The target is ribonuclease HII from Alphaproteobacteria, an enzyme that cuts RNA in RNA–DNA hybrids, and the binder is a nanobody. Every structure and outcome here comes from computation, and none has been measured.

Target sequence: MVRAVPDFSLETEAARAGFSPVCGIDEAGRGPWAGPVVAAAVILDPDTIPAGIDDSKALTAERREALFEHINANADVGIGIAPAERIDRDNILAATLWAMAEAVTRLKGNPILALVDGNRPPRLAIETRTIIGGDARSLSIAAASIIAKVTRDRLMAEFDQHYPGYGFARHKGYGTAAHAEVLDRLGPCPLHRRSFAPIASRLAR

Starting nanobody: QVQLQESGGGLVQPGGSLRLSCAASGTSSIIYYAGWYRQAPGKERELVASIFSDDLVYYAESVEGRFTISRDNVKNTLYLQMNSLKPEDTAMYYCRDMVFGSWGQGTQVTVSS

Backbone model:
């Protein structure tokens, strides 16, 4: 059975209705116990769309890295990053929506419409549409998913060098058995989301 | 896309001070994660200091207590205040946008009597 791949039809139909430019928005890193949530906004140029853009989860790490470079070279990209401190202060949903809005403000262009993966839209000054499974339907959302995922993975690799022994380069802050074992041995570090149950329970001990 | 321009390098005597600046233009992400690296002749480029978010700062052990990283998010500019400079601090200093991985062209710091 062949899995559906994203295309540019949502963006094309929006442009025909007078909504142009269109950006796609997605995030990475809602679930991890450590590190930021990263959101990306991408405006694709229909004349220079890199080949092979797909849902970031459907791509190999090597392919994601190559596409990251091509998208940055050929598209308008904005990024928003909510660190663990913001996640703890607000909550993961609010921090994610904030990061999405920040990503839009970082675009060079001024989109008229935002296509957002999922079912919870950020508050934007422009028309905003949530697209369930959007990273499998919209090339703009899929490109944003790649930018967000690669950006977050690179951040976690850098953080691993500053906080050695936690395994951040490998598990990217997700709640693996290895991550839990290290937390029991070393305790949380400043990158840990203190409001998340696995971290909060260890701090309450 | 993003351009990073370092300034503030120069020749200084041991014990002196310099302040490096890195101005970013374009869609830079230095407001999220940025750092200063240095490369002495014949050595690999090494991280000197980085700043993530509003207040998570990292310093290499060799510069801790002497160097201070900061940034001005309004001016989109990263700074490195270098005090109590030593001959061992002589290097080409680079700023880096650590989100996109972009590098500046570098500014030379030379510490000699």
């Amino acid at each position: 059975m062949v899995r559906a791949v994203p295309d540019f039809s949502l963006e094309t139909e929006a442009a025909r209705a007078g909504f142009s430019p269109v950006c796609g928005i997605d995030e990475a890193g809602r679930g991890p116990w450590a590190g930021p949530v990263v959101a990306a906004a991408v405006i694709l140029d229909p004349d220079t769309i890199p080949a092979g853009i797909d849902d970031s989860k459907a791509l190999t790490a090597e392919r994601r890295e190559a596409l990251f470079e091509h998208i940055n070279a050929n598209a308008d990209v904005g990024i928003g990053i909510a660190p663990a401190e913001r996640i703890d202060r607000d909550n993961i949903l609010a921090a994610t929506l904030w990061a999405m809005a920040e990503a839009v403000t970082r675009l060079k262009g001024n989109p008229i419409l935002a296509l957002v993966d999922g079912n919870r839209p950020p508050r934007l000054a422009i028309e905003t549409r949530t697209i369930i499974g959007g990273d499998a339907r919209s090339l703009s959302i899929a490109a944003a998913s790649i930018i967000a995922k690669v950006t977050r993975d690179r951040l976690m690799a850098e953080f691993d060098q500053h906080y050695p022994g936690y395994g951040f380069a490998r598990h990217k802050g997700y709640g693996t058995a290895a991550h839990a074992e290290v937390l029991d041995r070393l305790g949380p570090c400043p990158l840990h989301r203190r409001s998340f149950a696995p971290i909060a329970s260890r701090l309450a001990r | 896309q993003v351009q990073l321009q370092e300034s503030g390098g120069g020749l200084v005597q041991p014990g002196g001070s310099l302040r490096l600046s890195c101005a970013a233009s374009g869609t830079s992400s230095i407001i999220y994660y940025a750092g200063w690296y240095r490369q002495a002749p014949g050595k690999e480029r090494e991280l000197v200091a980085s700043i993530f978010s509003d207040d998570l700062v990292y310093y290499a052990e060799s510069v801790e207590g002497r160097f201070t990283i900061s940034r001005d998010n309004v001016k989109n500019t990263l700074y490195l205040q270098m005090n109590s400079l030593k001959p061992e601090d002589t290097a080409m200093y680079y700023c880096r946008d650590m989100v996109f991985g972009s590098w500046g062209q570098g500014t030379q710091v030379t510490v000699s009597s």

The site spans a target strand from Val77 to Ile81, helical surfaces around Phe68, Glu85, Arg106 and Arg154 to His162, and neighboring loops. Residues are numbered sequentially along each chain, without antibody-specific numbering. All substitutions are in the nanobody, mostly in or beside its binding loops, CDR1 to CDR3. Each candidate is built on the current lead, initially the starting design, and compared with it.

## Positions 32 and 33

What happens to binding with Tyr32→Leu and Tyr33→Phe in CDR1? It likely stays put, and the starting design remains the lead.

Leu32 still touches target Ile81 but cannot make the tyrosine's hydrogen bonds to target Glu102 and the Ile79 backbone. Phe33 stays against target Leu155 and Phe159, trading Glu158 for Ile81. The hydroxyl groups appear dispensable here.

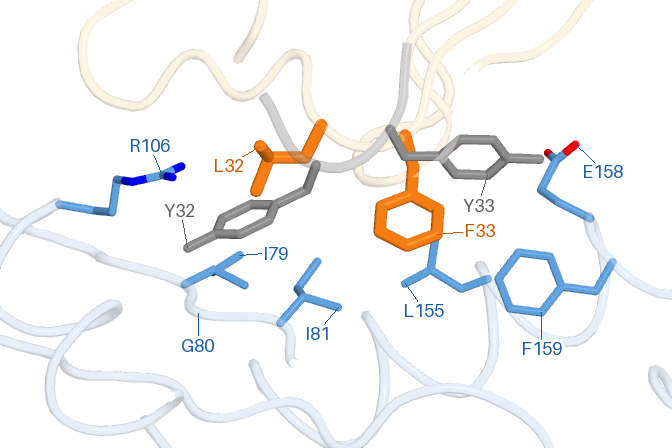
Tyr32→Leu and Tyr33→Phe near target Ile79, Ile81, Leu155 and Phe159, with old side chains gray, new ones orange and target residues blue. These views use one predicted model apiece and draw its polar contacts as dashes; the text goes by what most predictions agree on, which may be fewer bonds.

## Position 50

Which binds more tightly, the Ser50→Pro candidate or the current lead? The lead does, by prediction, and is kept.

Ser50 in CDR2 hydrogen bonds to target His162, whereas proline only grazes it, and the nanobody shifts on the target. Proline lacks a hydroxyl and constrains the backbone, and either could explain the loss.

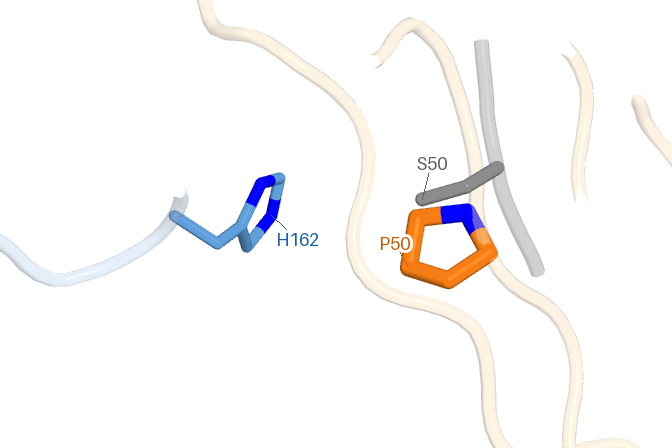
Ser50→Pro beside target His162.

## Positions 52 and 96

Do Phe52→Trp and Arg96→Gly weaken or strengthen the association? They are predicted to weaken it, so both are dropped.

In CDR2, Phe52 lies against target Pro36, Ile81, Pro83 and Phe159, of which tryptophan retains only Phe159. In CDR3, glycine gives up Arg96's salt bridge to target Glu158. Hydrophobic packing and charge pairing suffer together, so this candidate cannot separate their costs.

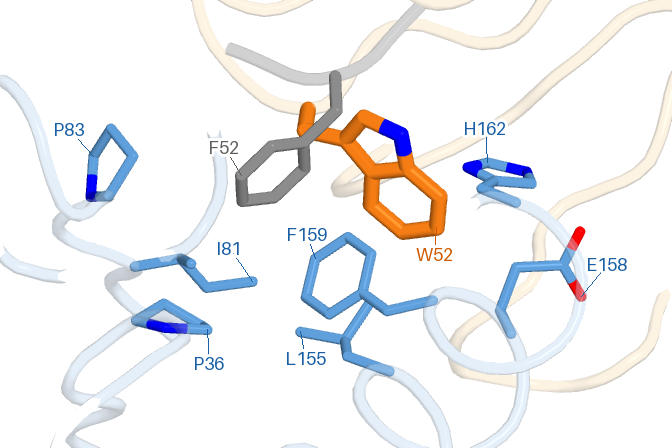
Phe52→Trp with target Pro36, Ile81, Pro83 and Phe159.

## Positions 29 and 55

How does binding respond to Ser29→Asn and Asp55→Ser? It likely goes up, and this candidate becomes the lead.

Ser29 in CDR1 has no lasting contact, but asparagine's longer amide side chain hydrogen bonds to the target backbone at Val77 and Ile79. In CDR2, Asp55 sits near target Glu85, acid against acid, and serine replaces that repulsion with a hydrogen bond. Both changes make chemical sense, and either may supply the gain.

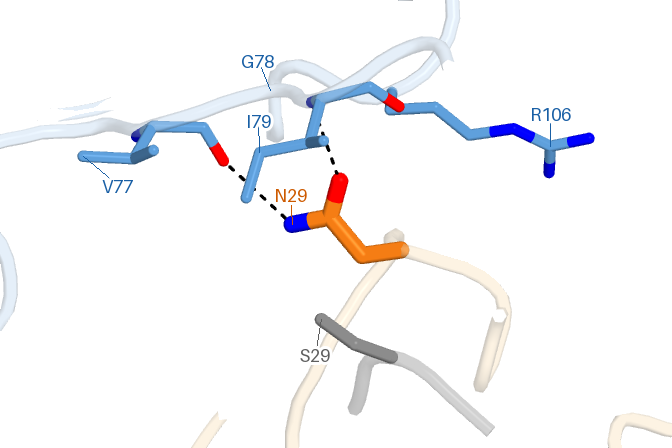
Ser29→Asn beside target Val77, Gly78 and Ile79, with the old binder laid onto the new pose.

## Positions 33 and 100

Does a candidate with Tyr33→Arg and Phe100→Asp bind more tightly than the lead? The lead is predicted to bind far more tightly and stays.

Tyr33 rests on target Leu155, Glu158 and Phe159 and hydrogen bonds to His162, while Phe100 in CDR3 covers target Phe68, Asn72 and Ile79. The candidate yields no reliable binding arrangement, so its contacts cannot be read. Placing charges against these largely hydrophobic patches is a plausible cause.

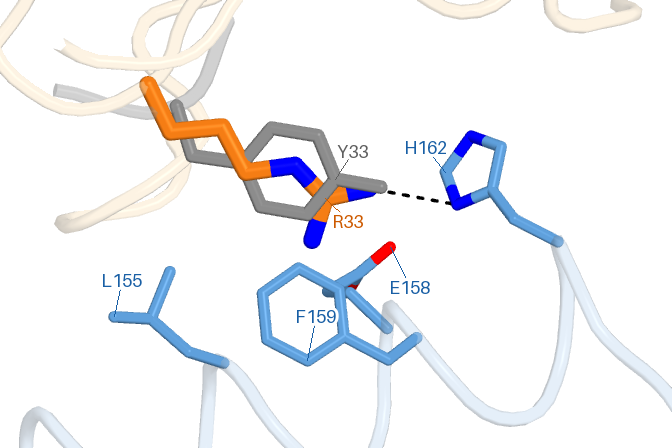
Tyr33→Arg with target Leu155, Glu158, Phe159 and His162.

## Position 28

Does Ser28→Asn strengthen or weaken the association? It strengthens it in the prediction and is carried forward.

Ser28 in CDR1 simply rests against target Arg106. Asn28 keeps that contact, hydrogen bonds to Arg106 through its own backbone, and reaches the backbone of target Leu107 with its side chain. These added polar contacts probably secure this edge of the interface.

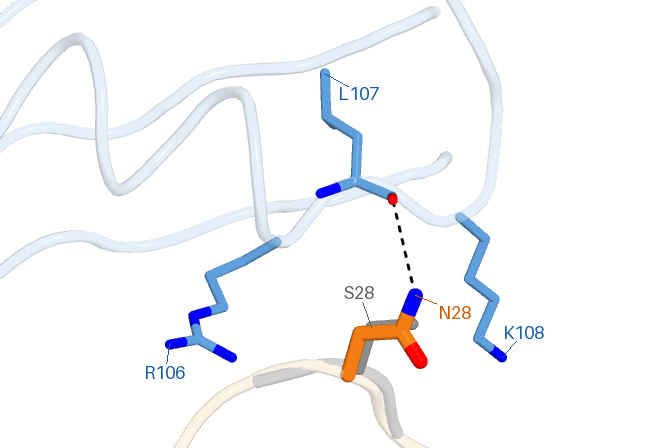
Ser28→Asn beside target Arg106, Leu107 and Lys108.

## Position 32

What does Tyr32→Ile do to binding? It likely stays about the same, leaving the lead unchanged.

Tyr32 contacts target Ile79 and Ile81 and hydrogen bonds to the Ile79 backbone, while isoleucine makes no stable contact. The nanobody's Tyr33 picks up Ile81, which may compensate. As with leucine earlier, position 32 seems less important than its contacts suggest.

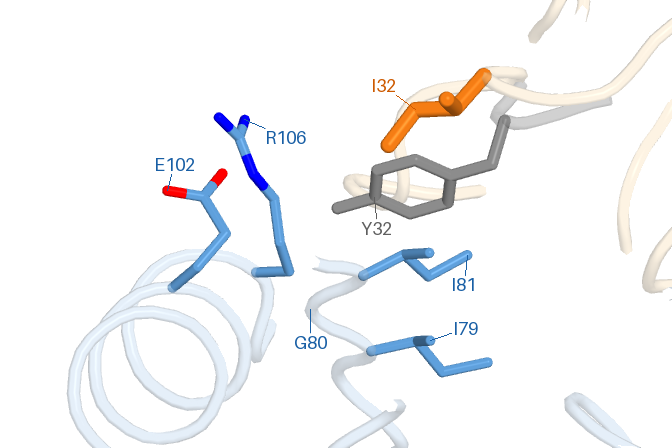
Tyr32→Ile near target Ile79, Gly80 and Ile81.

## Positions 30 and 100

Which holds the target more tightly, the lead or a candidate with Ile30→Thr and Phe100→Ser? The lead is expected to, and it is retained.

Thr30 in CDR1 turns packing against target Arg106 into a hydrogen bond, but the nanobody's Asn28 loses its hold on target Arg106 and Leu107. Ser100 leaves target Phe68 and Asn72 and merely brushes Arg154. Either the disturbed CDR1 or the missing hydrophobic bulk could be responsible.

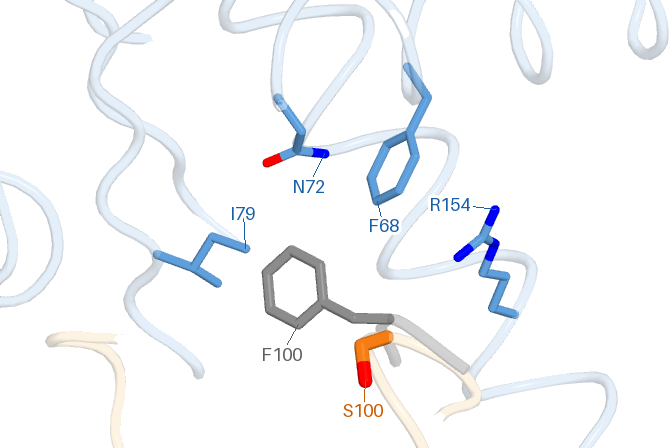
Phe100→Ser with target Phe68, Asn72, Ile79 and Arg154.

## Positions 58 and 101

Is the association weaker or stronger with Tyr58→Phe and Gly101→Glu? It is predicted to be stronger, and both enter the lead.

Phe58 in CDR2 lies against target His162 and Tyr163, just as tyrosine does. Gly101 in CDR3 has no steady partner, whereas glutamate forms a salt bridge with target Arg154, though it also approaches the like-charged target Glu65. The bridge is the most visible gain, but the paired substitutions leave the credit uncertain.

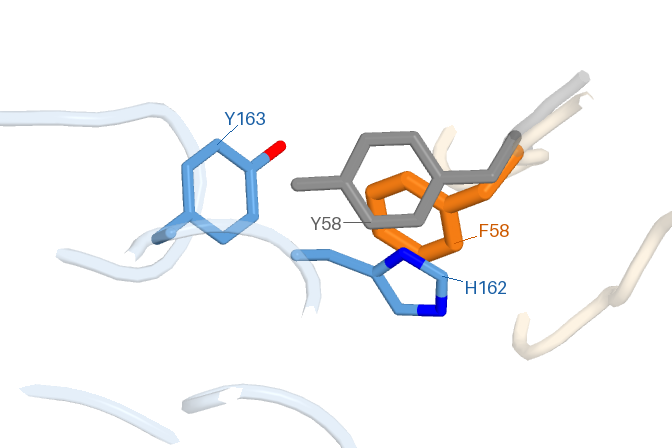
Tyr58→Phe against target His162 and Tyr163.

## Position 33

What happens to binding with Tyr33→Phe alone? It likely holds steady, and the lead keeps tyrosine.

Both rings sit against target Leu155, Glu158 and Phe159. Removing the hydroxyl preserves this packing, which suggests that the ring does the useful work.

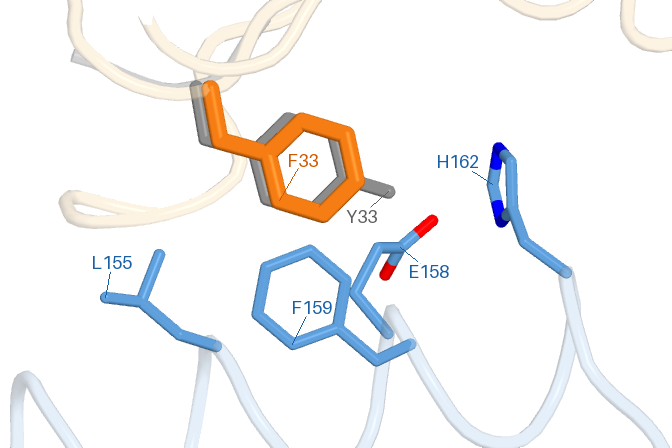
Tyr33→Phe with target Leu155, Glu158, Phe159 and His162.

## Position 100

Compared with the lead, does the Phe100→Tyr candidate bind more tightly? The two look equivalent in the prediction, so phenylalanine stays.

Tyrosine maintains contact with target Phe68 and Asn72 but loses Ile79. Its hydroxyl finds no hydrogen-bond partner on the target, so the extra polarity seems tolerated without being useful.

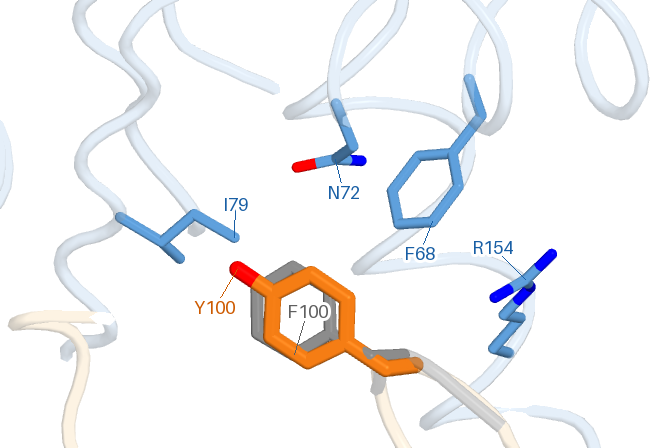
Phe100→Tyr with target Phe68, Asn72 and Ile79.

## Positions 58 and 101 again

Do Phe58→Tyr and Glu101→Lys strengthen or weaken the association? They are predicted to do neither, and the lead stands.

Tyr58 keeps target His162 but loses Tyr163. Lys101 still lies against target Arg154, now placing a positive charge where the salt bridge was. The contacts do not explain why this costs so little. Packing against Arg154, which glutamate and lysine both offer, may matter more than charge.

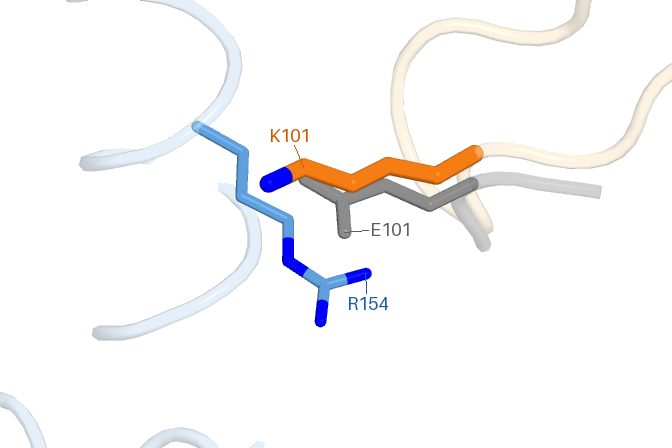
Glu101→Lys beside target Arg154.

## Position 98

How does Met98→Gly affect binding? It likely changes little, and the lead keeps methionine.

Met98 in CDR3 leans on target Glu158, while glycine makes only glancing contact with it and Arg154. The nanobody's Val99 gains contact with target Leu155. A hydrophobic side chain beside an acid may have little to contribute.

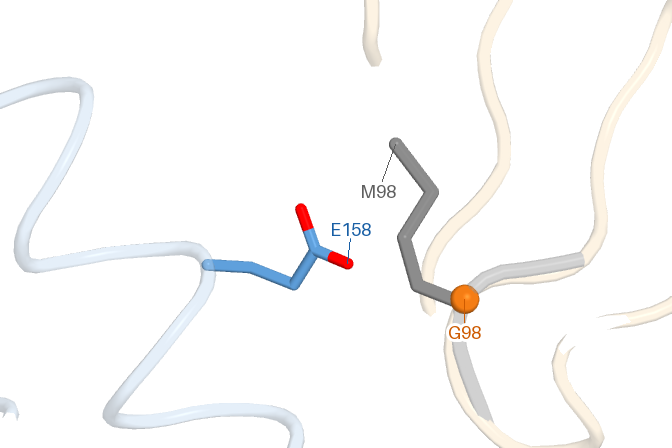
Met98→Gly beside target Glu158.

## Position 28 again

Which binds more tightly, the Asn28→Thr candidate or the lead? Neither is predicted to have the edge, so asparagine remains.

Asn28 touches target Arg106 and Lys108 and hydrogen bonds to the Leu107 backbone. Threonine keeps Lys108 and bonds to the Arg106 backbone instead. The shared feature, absent with serine, appears to be a side chain that bonds to the target's main chain.

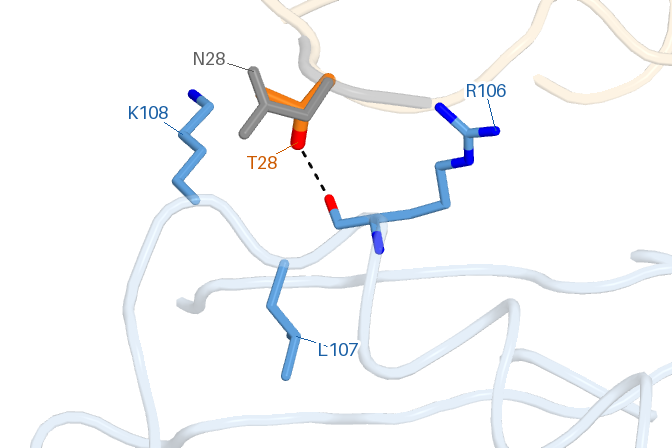
Asn28→Thr beside target Arg106, Leu107 and Lys108.

## Position 100 again

Does Phe100→Met weaken or strengthen the association? It does neither in the prediction and is not adopted.

Methionine covers target Phe68 and Asn72, although it misses Ile79. Alongside the tyrosine result, this suggests that a large, mostly nonpolar side chain suffices, aromatic or otherwise.

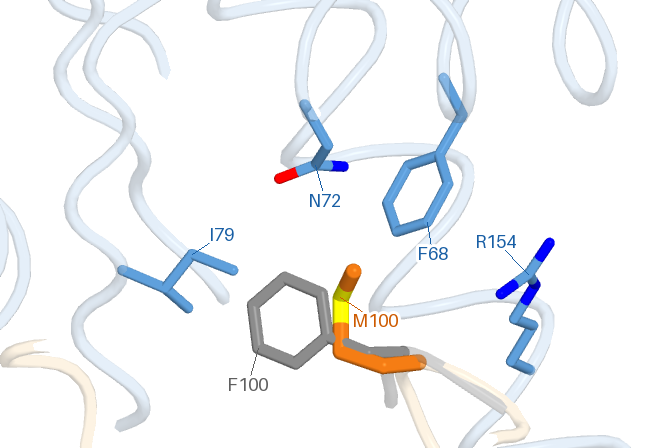
Phe100→Met with target Phe68, Asn72 and Ile79.

## Positions 33 and 52

What becomes of binding with Tyr33→Phe and Phe52→Trp? It likely stays put, and so does the lead.

Phe33 keeps the tyrosine's packing and adds target His162. Trp52 this time matches phenylalanine's contacts with target Pro36, Ile81, Pro83, Leu155 and Phe159. That points toward Arg96→Gly as the earlier liability, although the surrounding sequence differs. The nanobody's Ser53 and Ser55 lose their hydrogen bonds to target Glu85 without evident net cost.

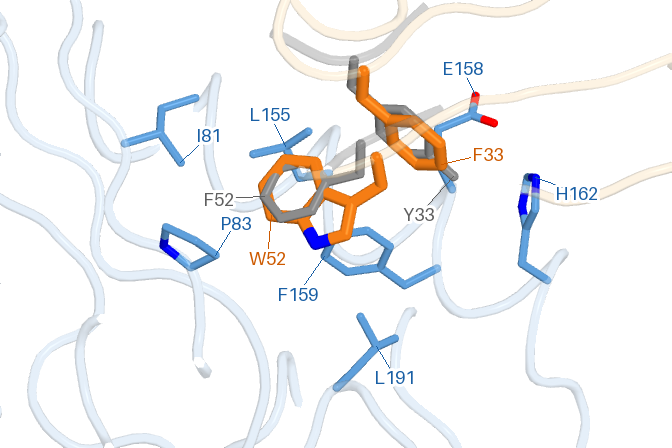
Tyr33→Phe and Phe52→Trp with target Ile81, Pro83, Leu155, Phe159 and His162.

## Positions 29 and 55 again

Between the lead and a candidate with Asn29→Leu and Ser55→Pro, which binds more tightly? The lead does, by a large predicted margin, and is kept.

Leucine cannot make asparagine's hydrogen bonds to the target backbone at Val77 and Ile79, and proline loses serine's bond to target Glu85. Neither finds a stable replacement contact. The nanobody's Gly26 and Asn28 also lose hydrogen bonds to the target, suggesting that CDR1 loosens, though proline may distort CDR2 as well.

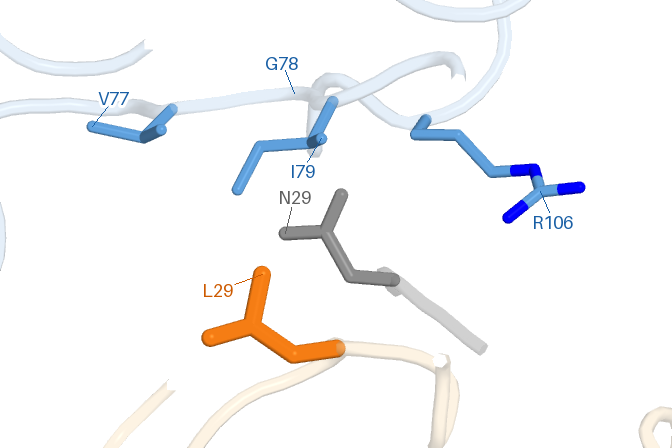
Asn29→Leu beside target Val77, Gly78 and Ile79.

## Positions 53 and 98

Do Ser53→Leu and Met98→Gly weaken or strengthen the association? They are predicted to strengthen it, and this candidate becomes the lead.

In CDR2, Leu53 exchanges serine's hydrogen bond to target Glu85 for packing against target Ile81 and Pro83. Gly98 again only skims target Arg154 and Glu158. Since Met98→Gly alone makes little difference to the same lead, leucine's hydrophobic contacts probably account for the gain.

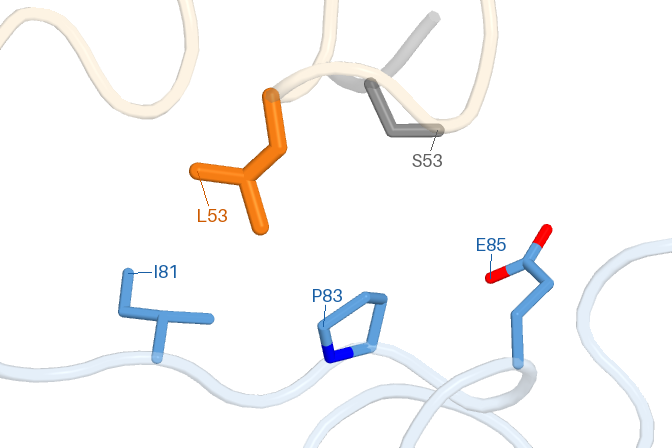
Ser53→Leu with target Ile81, Pro83 and Glu85.

## What the target wants

The best design overall carries Ser28→Asn, Ser29→Asn, Ser53→Leu, Asp55→Ser, Tyr58→Phe, Met98→Gly and Gly101→Glu. It is predicted to bind far better than the starting nanobody, with a confidently modelled interface.

Final nanobody: QVQLQESGGGLVQPGGSLRLSCAASGTNNIIYYAGWYRQAPGKERELVASIFLDSLVFYAESVEGRFTISRDNVKNTLYLQMNSLKPEDTAMYYCRDGVFESWGQGTQVTVSS

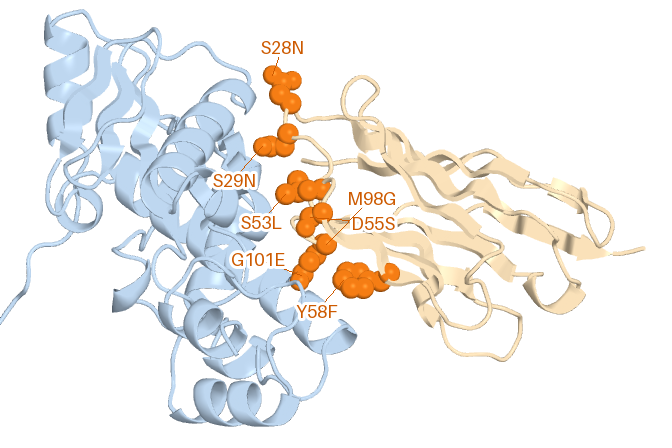
The whole final complex, with the target pale blue, the binder pale orange and side chains that differ from the start as orange spheres.

The predictions favor a hydrophobic center. That means aromatic rings at nanobody positions 33 and 52 against target Leu155 and Phe159, and leucine at 53 against target Ile81 and Pro83. Phenylalanine, tyrosine or methionine suits position 100, over target Phe68 and Asn72.

Around that center, they favor polar side chains that reach the target backbone: asparagine or threonine at 28, and asparagine at 29. They also support keeping Ser50 by target His162, Arg96 opposite target Glu158, and an uncharged serine at 55 near target Glu85. Position 58 accepts phenylalanine or tyrosine, positions 32 and 98 are forgiving, and 101 shows no clear charge preference.

Proline at 50 is disfavored. So, on less certain evidence from paired substitutions, are charges at 33 and 100, serine at 100 with threonine at 30, leucine at 29, aspartate or proline at 55, and removal of Arg96.